# Fitting a nanobody to a Cx9C motif protein

How can one binder satisfy charged, polar and oily groups that lie side by side? That is the problem posed by mitochondrial Cx9C motif-containing protein 4 from leotiomyceta. Its helices and loops mix acids, bases and amides, which need partners when they lose contact with water, with nonpolar side chains that call for a close fit.

Target sequence: MVSRANTSAWNAADSPQGVKDDLKTDPPCHSRACAIQDCLQKSNYSEDKCRSQVDALYECCNEFYKQNGDSASTVSCPKVSLLRLKMKQRAQGL

Starting nanobody: EVQLVESGGGLVQPGGSLTLSCAASGSTDDILTMAWYRQAPGKKRELVAGILLTGLTSYMDSVKGRFTISRDNAKNSVYLQMNSLRAEDTAVYYCAAGILLGRGKSTRYWGQGTLVTVSS

Backbone model:
Amino acid sequence: MVSRANTSAWNAADSPQGVKDDLKTDPPCHSRACAIQDCLQKSNYSEDKCRSQVDALYECCNEFYKQNGDSASTVSCPKVSLLRLKMKQRAQGL
Amino acid sequence: EVQLVESGGGLVQPGGSLTLSCAASGSTDDILTMAWYRQAPGKKRELVAGILLTGLTSYMDSVKGRFTISRDNAKNSVYLQMNSLRAEDTAVYYCAAGILLGRGKSTRYWGQGTLVTVSS
């Protein structure tokens, strides 16, 4: 169940840019959640077309938990255990 | 591995209200989106409202201000509150759950649909 994400494969796919600024919003990572919703509206909720926005949110959420601890929360982020599973799956191509 | 069960459809007069419910079961932790679609006879299925795992919502233009999508704290159910119903809202309403996996894979699960008829 619990495992650490393989961040080296994740970072090789996308660079974390602007995450410091997106952690400063209220709630943290809100702008990245909004970017997903904007993409979903434009694509008639075709989630596969919004993969890069979803990945950007997960990057922000990963940094949120690094800075604030696993018991922190923001409405913009999944629980830390689900986040880590999703990042591991994406690093492995799942 | 996700099952969706809709309820709440029925016959209602113009200007009336209905609440649709969608209960999700199975592997629900993987759900990225929940949405309501509708399909009138002879027409293509269209997105009515969607909700992201963060709680952010979106609506088609013709239902804004009349329909509200929401989810409960258990995060296994979503609702569509439909107010000020019009004849053009008559359709079968489908609940959908979207799951996004790695390497471009996505999976979408559908309920069986619930009929809403708006007629005097």

Every effect described here rests on a computed assessment of a predicted interface, so neither structures nor outcomes are measured. Numbering runs sequentially along each chain and follows no antibody scheme. Each step makes one substitution in the current lead, the best design so far, and is compared with it.

## CDR3 beside target Tyr45 and Glu47

What does R108K, an exchange of one positive side chain for another in CDR3, do to the starting design?

Predicted affinity increases greatly, and this variant becomes the current lead. Like the arginine, Lys108 forms a salt bridge with target Glu47 and a hydrogen bond to the backbone of target Tyr45. Elsewhere, binder Gly102 gains a backbone hydrogen bond to target Arg51. Such similar contacts do not readily explain so large an effect.

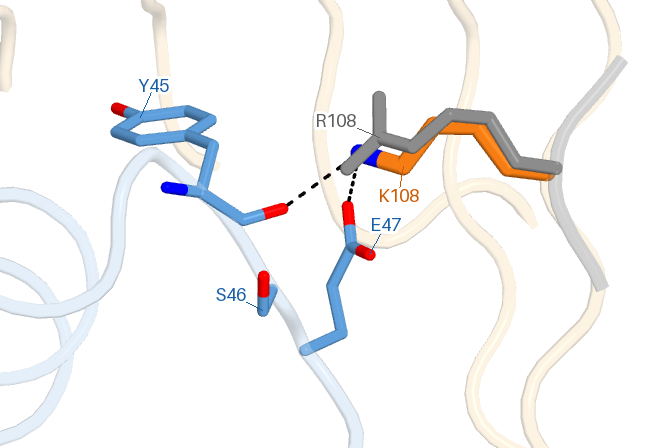
R108K beside target Tyr45, Ser46 and Glu47, with the old side chain gray, the new one orange and target residues blue. These views use one predicted model apiece and draw its polar contacts as dashes; the text counts only contacts that most of the models share.

How does histidine fare at the same position, in K108H?

The variant is predicted to bind far more weakly, so Lys108 stays. His108 still reaches the backbone of target Tyr45, but the salt bridge with target Glu47 becomes an ordinary hydrogen bond. Histidine is mostly uncharged at neutral pH, which probably contributes, although charge cannot explain why lysine outranks arginine.

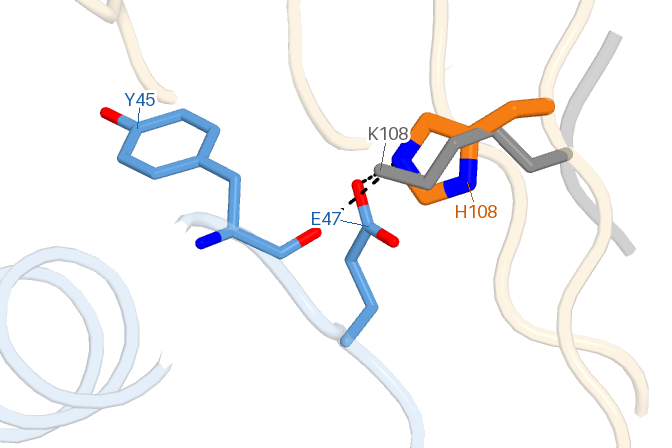
K108H with target Tyr45 and Glu47.

## CDR1 and CDR2 along the target helices

What follows when S58R puts a long, positive side chain in CDR2?

The predicted effect is strongly negative. Binder Ser58 forms a hydrogen bond with target Gln41, whereas arginine lies against target Gln37 and Gln41 and makes a salt bridge with target Asp38. Neighboring contacts shift, and binder Thr57 loses its backbone hydrogen bond to target Gln37. Accommodating the bulk may cost more than the new ion pair returns.

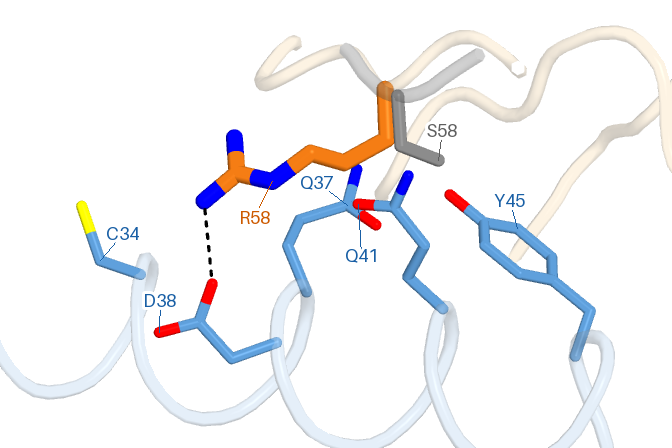
S58R among target Gln37, Asp38 and Gln41.

In CDR1, how does L32R compare with the current lead?

Predicted affinity is much lower. Binder Leu32 rests against target Glu47, so a positive charge might seem a natural partner. The arginine variant cannot be placed reliably on the target, however, which leaves no contacts to explain the loss.

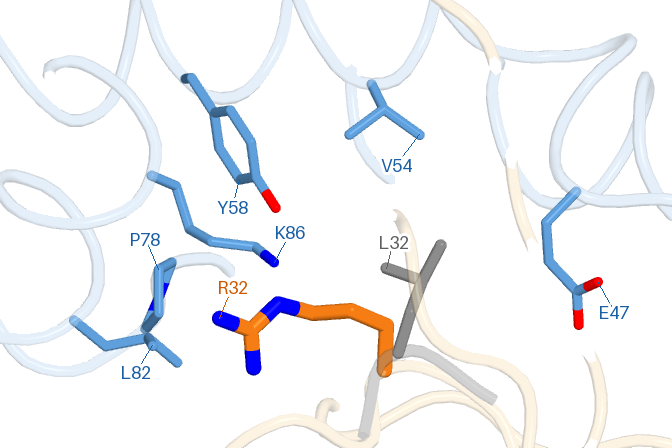
L32R laid onto the earlier design's pose, near target Glu47, Val54, Tyr58 and Lys86.

What comes of L56Y, which brings an aromatic ring to CDR2?

This substitution is expected to reduce affinity. Binder Leu56 covers target Ala33, Cys34 and Gln37. Tyrosine keeps the backbone hydrogen bond to target Gln37 and adds hydrogen bonds to target His30 and Ser76, but gives up target Cys34. Binder Thr54 and Thr57 also lose contacts with this helix, suggesting that the ring unsettles the loop's fit.

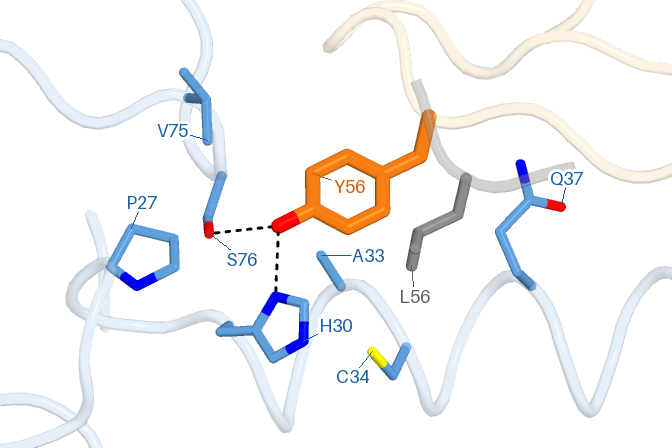
L56Y with target His30, Ala33, Cys34, Gln37 and Ser76.

## CDR3 glycines and the CDR2 face

Does it matter if G104D adds an acid to CDR3?

Predicted affinity is essentially unchanged, and the current lead stands. Binder Gly104 only grazes target Arg51 and Leu94. Aspartate likewise just brushes that arginine and forms no salt bridge, so the position seems too peripheral for its charge to count.

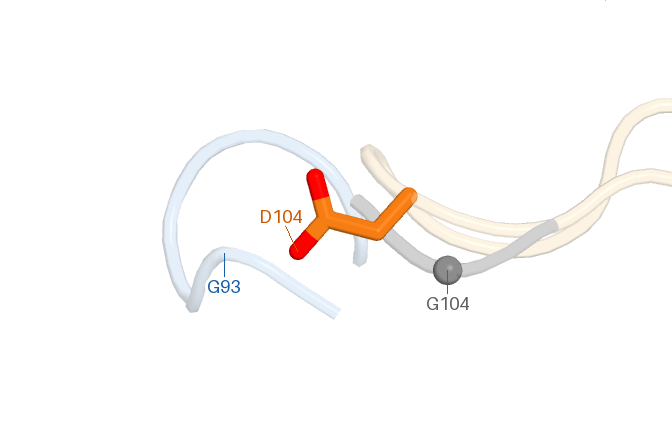
G104D near target Gly93.

What is the effect of T54I, which makes a CDR2 side chain larger and nonpolar?

Predicted affinity decreases. Isoleucine touches target Ala33 and Ser76 just as threonine does, but backbone hydrogen bonds disappear between binder Thr57 and target Gln37, and between binder Leu100 and target Lys86. Either the extra bulk or the missing hydroxyl could be responsible.

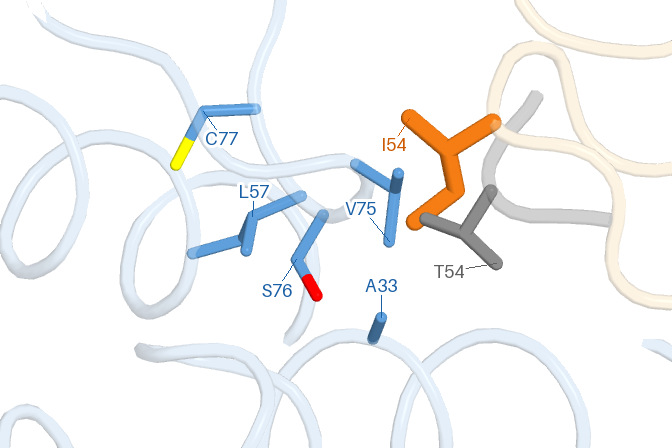
T54I beside target Ala33, Val75 and Ser76.

How does CDR3 respond to the small polar side chain of G102S?

The predicted effect is neutral, so glycine is retained. Binder Ser102 preserves the backbone hydrogen bond to target Arg51, still bonds to the backbone of target Leu94, and settles against target Gln89 and Leu94. The added contact brings no evident benefit.

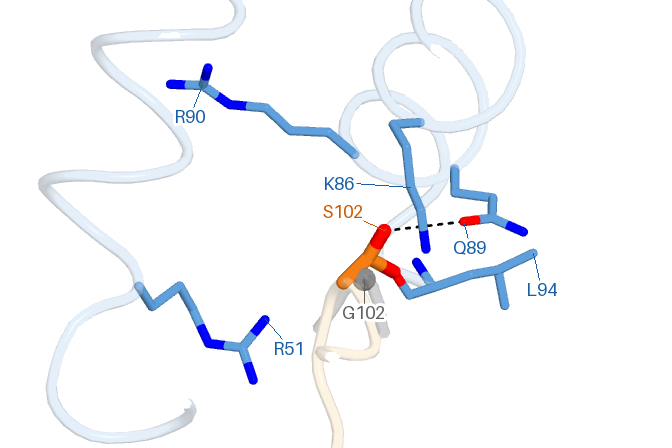
G102S with target Arg51, Gln89 and Leu94.

Back in CDR2, what happens when T54V keeps threonine's shape but replaces its hydroxyl with a methyl group?

The nanobody is predicted to bind more weakly. Valine meets target Val75 and Ser76 but leaves target Ala33, and binder Leu100 again loses its bond to target Lys86. Since valine and isoleucine both fall short, the hydroxyl probably matters more than size, although no direct hydrogen bond from it to the target appears.

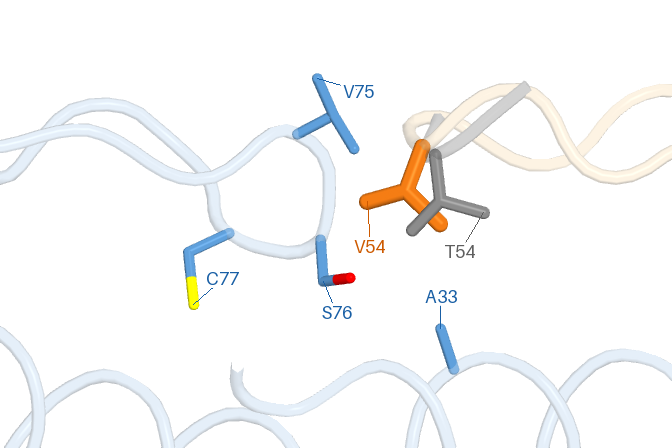
T54V near target Ala33, Val75 and Ser76.

Where does S58D, with a short acid in CDR2, rank?

Its predicted affinity is far lower than the current lead's. Aspartate keeps the hydrogen bond to target Gln41, yet binder Ile51 and Leu56 lose their backbone bonds to target Tyr45 and Gln37, respectively. Taken with the arginine result, this suggests that the position suits a small, neutral residue better than either charge.

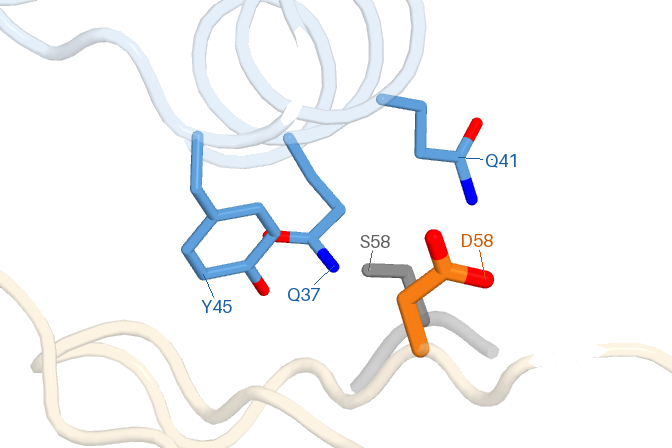
S58D with target Gln37, Gln41 and Tyr45.

What does L56H do by placing a compact, polar ring in CDR2?

The predicted effect is negative. Histidine contacts target Ala33, Cys34 and Gln37, as leucine does, but the backbone hydrogen bond to that glutamine is gone. Both rings tried here rank below leucine, whose branched aliphatic shape may follow the helix surface better.

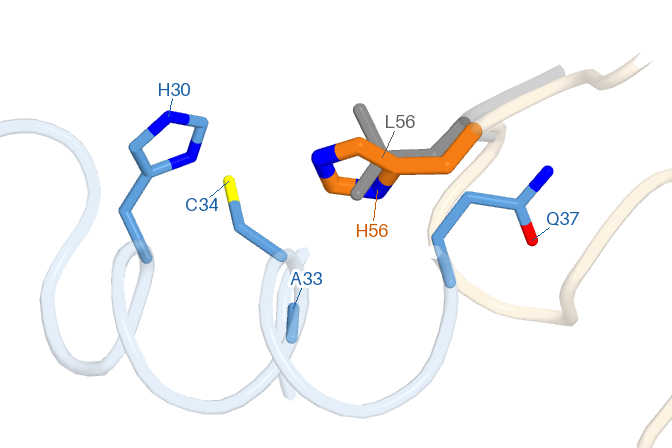
L56H against target His30, Ala33, Cys34 and Gln37.

## Around the target's C-terminal stretch and Pro78 loop

How does L101R, trading a hydrocarbon side chain for a positive one in CDR3, affect the design?

Predicted affinity is higher, and Arg101 joins Lys108 in the current lead. It keeps leucine's backbone hydrogen bond to target Arg51 and adds another to target Arg90. Nearby, binder Ser106 gains hydrogen bonds to target Glu47 and Asp48. The new arginine forms no salt bridge, so the benefit may come from how the whole loop sits.

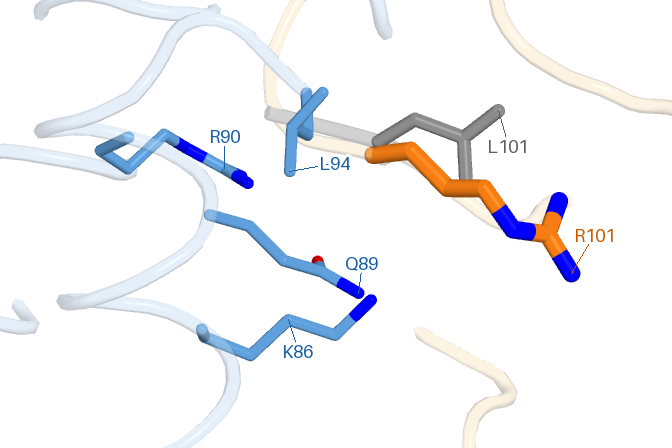
L101R near target Lys86, Gln89, Arg90 and Leu94.

What results when L53F enlarges a nonpolar side chain in CDR2?

The variant is predicted to bind more tightly and takes over as the current lead. Binder Leu53 has no consistent contact with the target, while phenylalanine reaches target Leu57, Ser76, Cys77 and Pro78. Binder Asp30 also comes up against target Leu82. The ring plausibly helps by covering a largely nonpolar patch that leucine leaves unused.

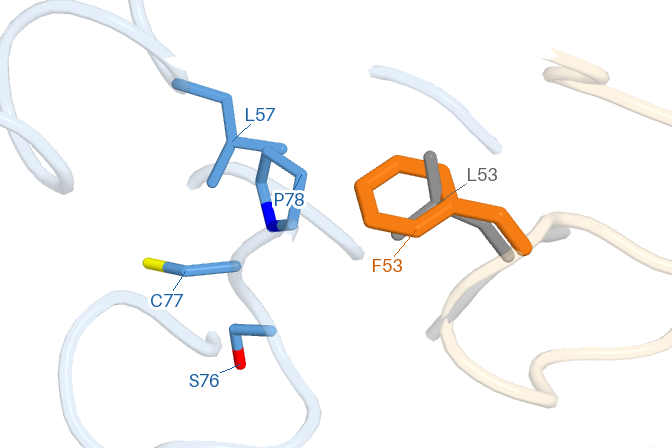
L53F with target Leu57, Ser76, Cys77 and Pro78.

## From target Gln37 to Glu47

What happens when T57P constrains the CDR2 backbone?

Predicted affinity stays about level, and threonine remains. Proline maintains the backbone hydrogen bond to target Gln37, while binder Leu52 picks up contact with target Ala33. Because this position meets the target through its main chain, the side chain may matter little.

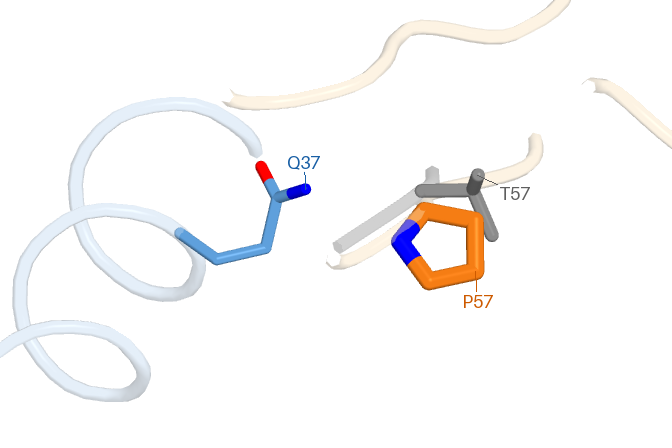
T57P beside target Gln37.

How does T33R, a long basic residue in place of a short polar one, play out in CDR1?

It is expected to reduce affinity sharply. Binder Thr33 nestles among target Leu40, Tyr45 and Glu47, forming a hydrogen bond with the glutamate. Arginine makes a salt bridge there instead but loses target Leu40. Binder Ala35 also parts from target Tyr45, and binder Tyr37 from the backbone of target Asn44. The longer side chain probably pries open a closely fitted region.

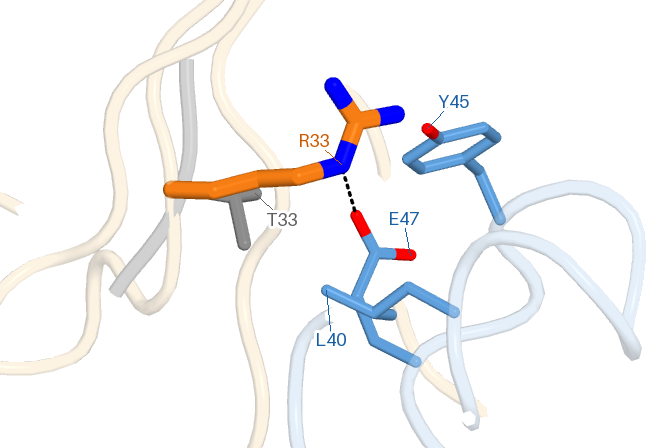
T33R among target Leu40, Tyr45 and Glu47.

What does G50R do at a CDR2 position that has no side chain?

Predicted affinity decreases steeply, and the current lead is kept. Binder Gly50 makes a backbone hydrogen bond to target Tyr45. Arginine loses that bond and presses against target Leu40 and Tyr45, while binder Thr33 loses its close fit with target Leu40 and Glu47. Glycine seems to leave room that the target's tyrosine needs.

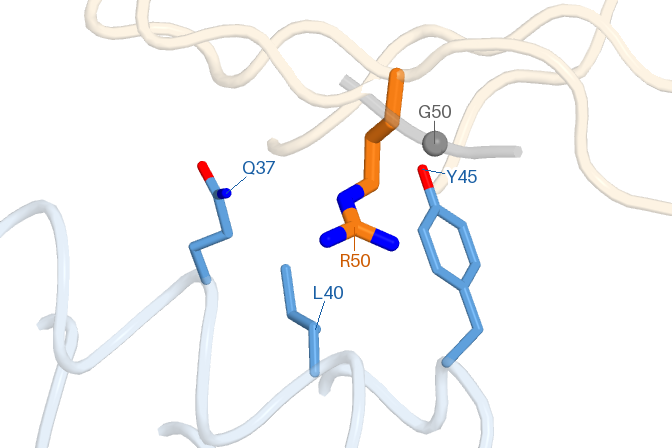
G50R with target Gln37, Leu40 and Tyr45.

## The whole interface

The best design of the series carries R108K, L101R and L53F. Its predicted affinity is far higher than that of the start, and its interface is modelled with confidence.

Final nanobody: EVQLVESGGGLVQPGGSLTLSCAASGSTDDILTMAWYRQAPGKKRELVAGILFTGLTSYMDSVKGRFTISRDNAKNSVYLQMNSLRAEDTAVYYCAAGILRGRGKSTKYWGQGTLVTVSS

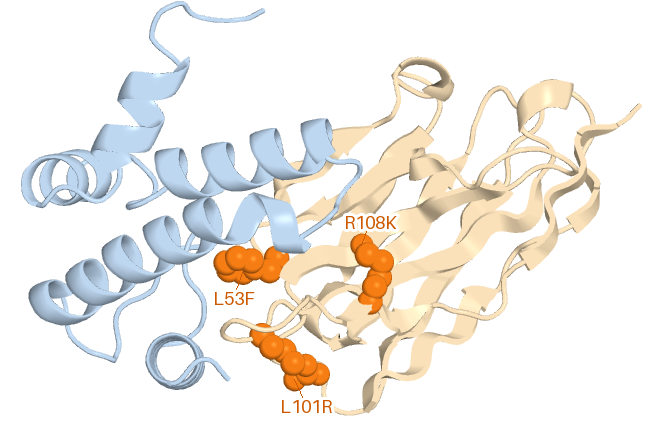
The final complex, with the target pale blue, the binder pale orange and the side chains changed by L53F, L101R and R108K as orange spheres.

What, then, does this target want from a binder?

Around target Tyr45 and Glu47, the predictions favor a close fit from small binder residues, Thr33 and Gly50, with Lys108 supplying the positive charge. Along the target helix bearing Ala33, Gln37 and Gln41, they favor the binder's hydroxyl-bearing Thr54, aliphatic Leu56 and small, neutral Ser58. Aromatic Phe53 suits the patch at target Leu57 and Pro78, and arginine is preferred to leucine at binder position 101. Binder positions 57, 102 and 104 tolerate the substitutions tried without gaining from them.

The predictions argue against arginine at binder positions 32, 33 and 50, either charge at 58, histidine at 108, polar rings at 56 and purely nonpolar side chains at 54. Across these steps, they favor added contact that leaves the existing fit intact over a new salt bridge that disturbs its neighbors.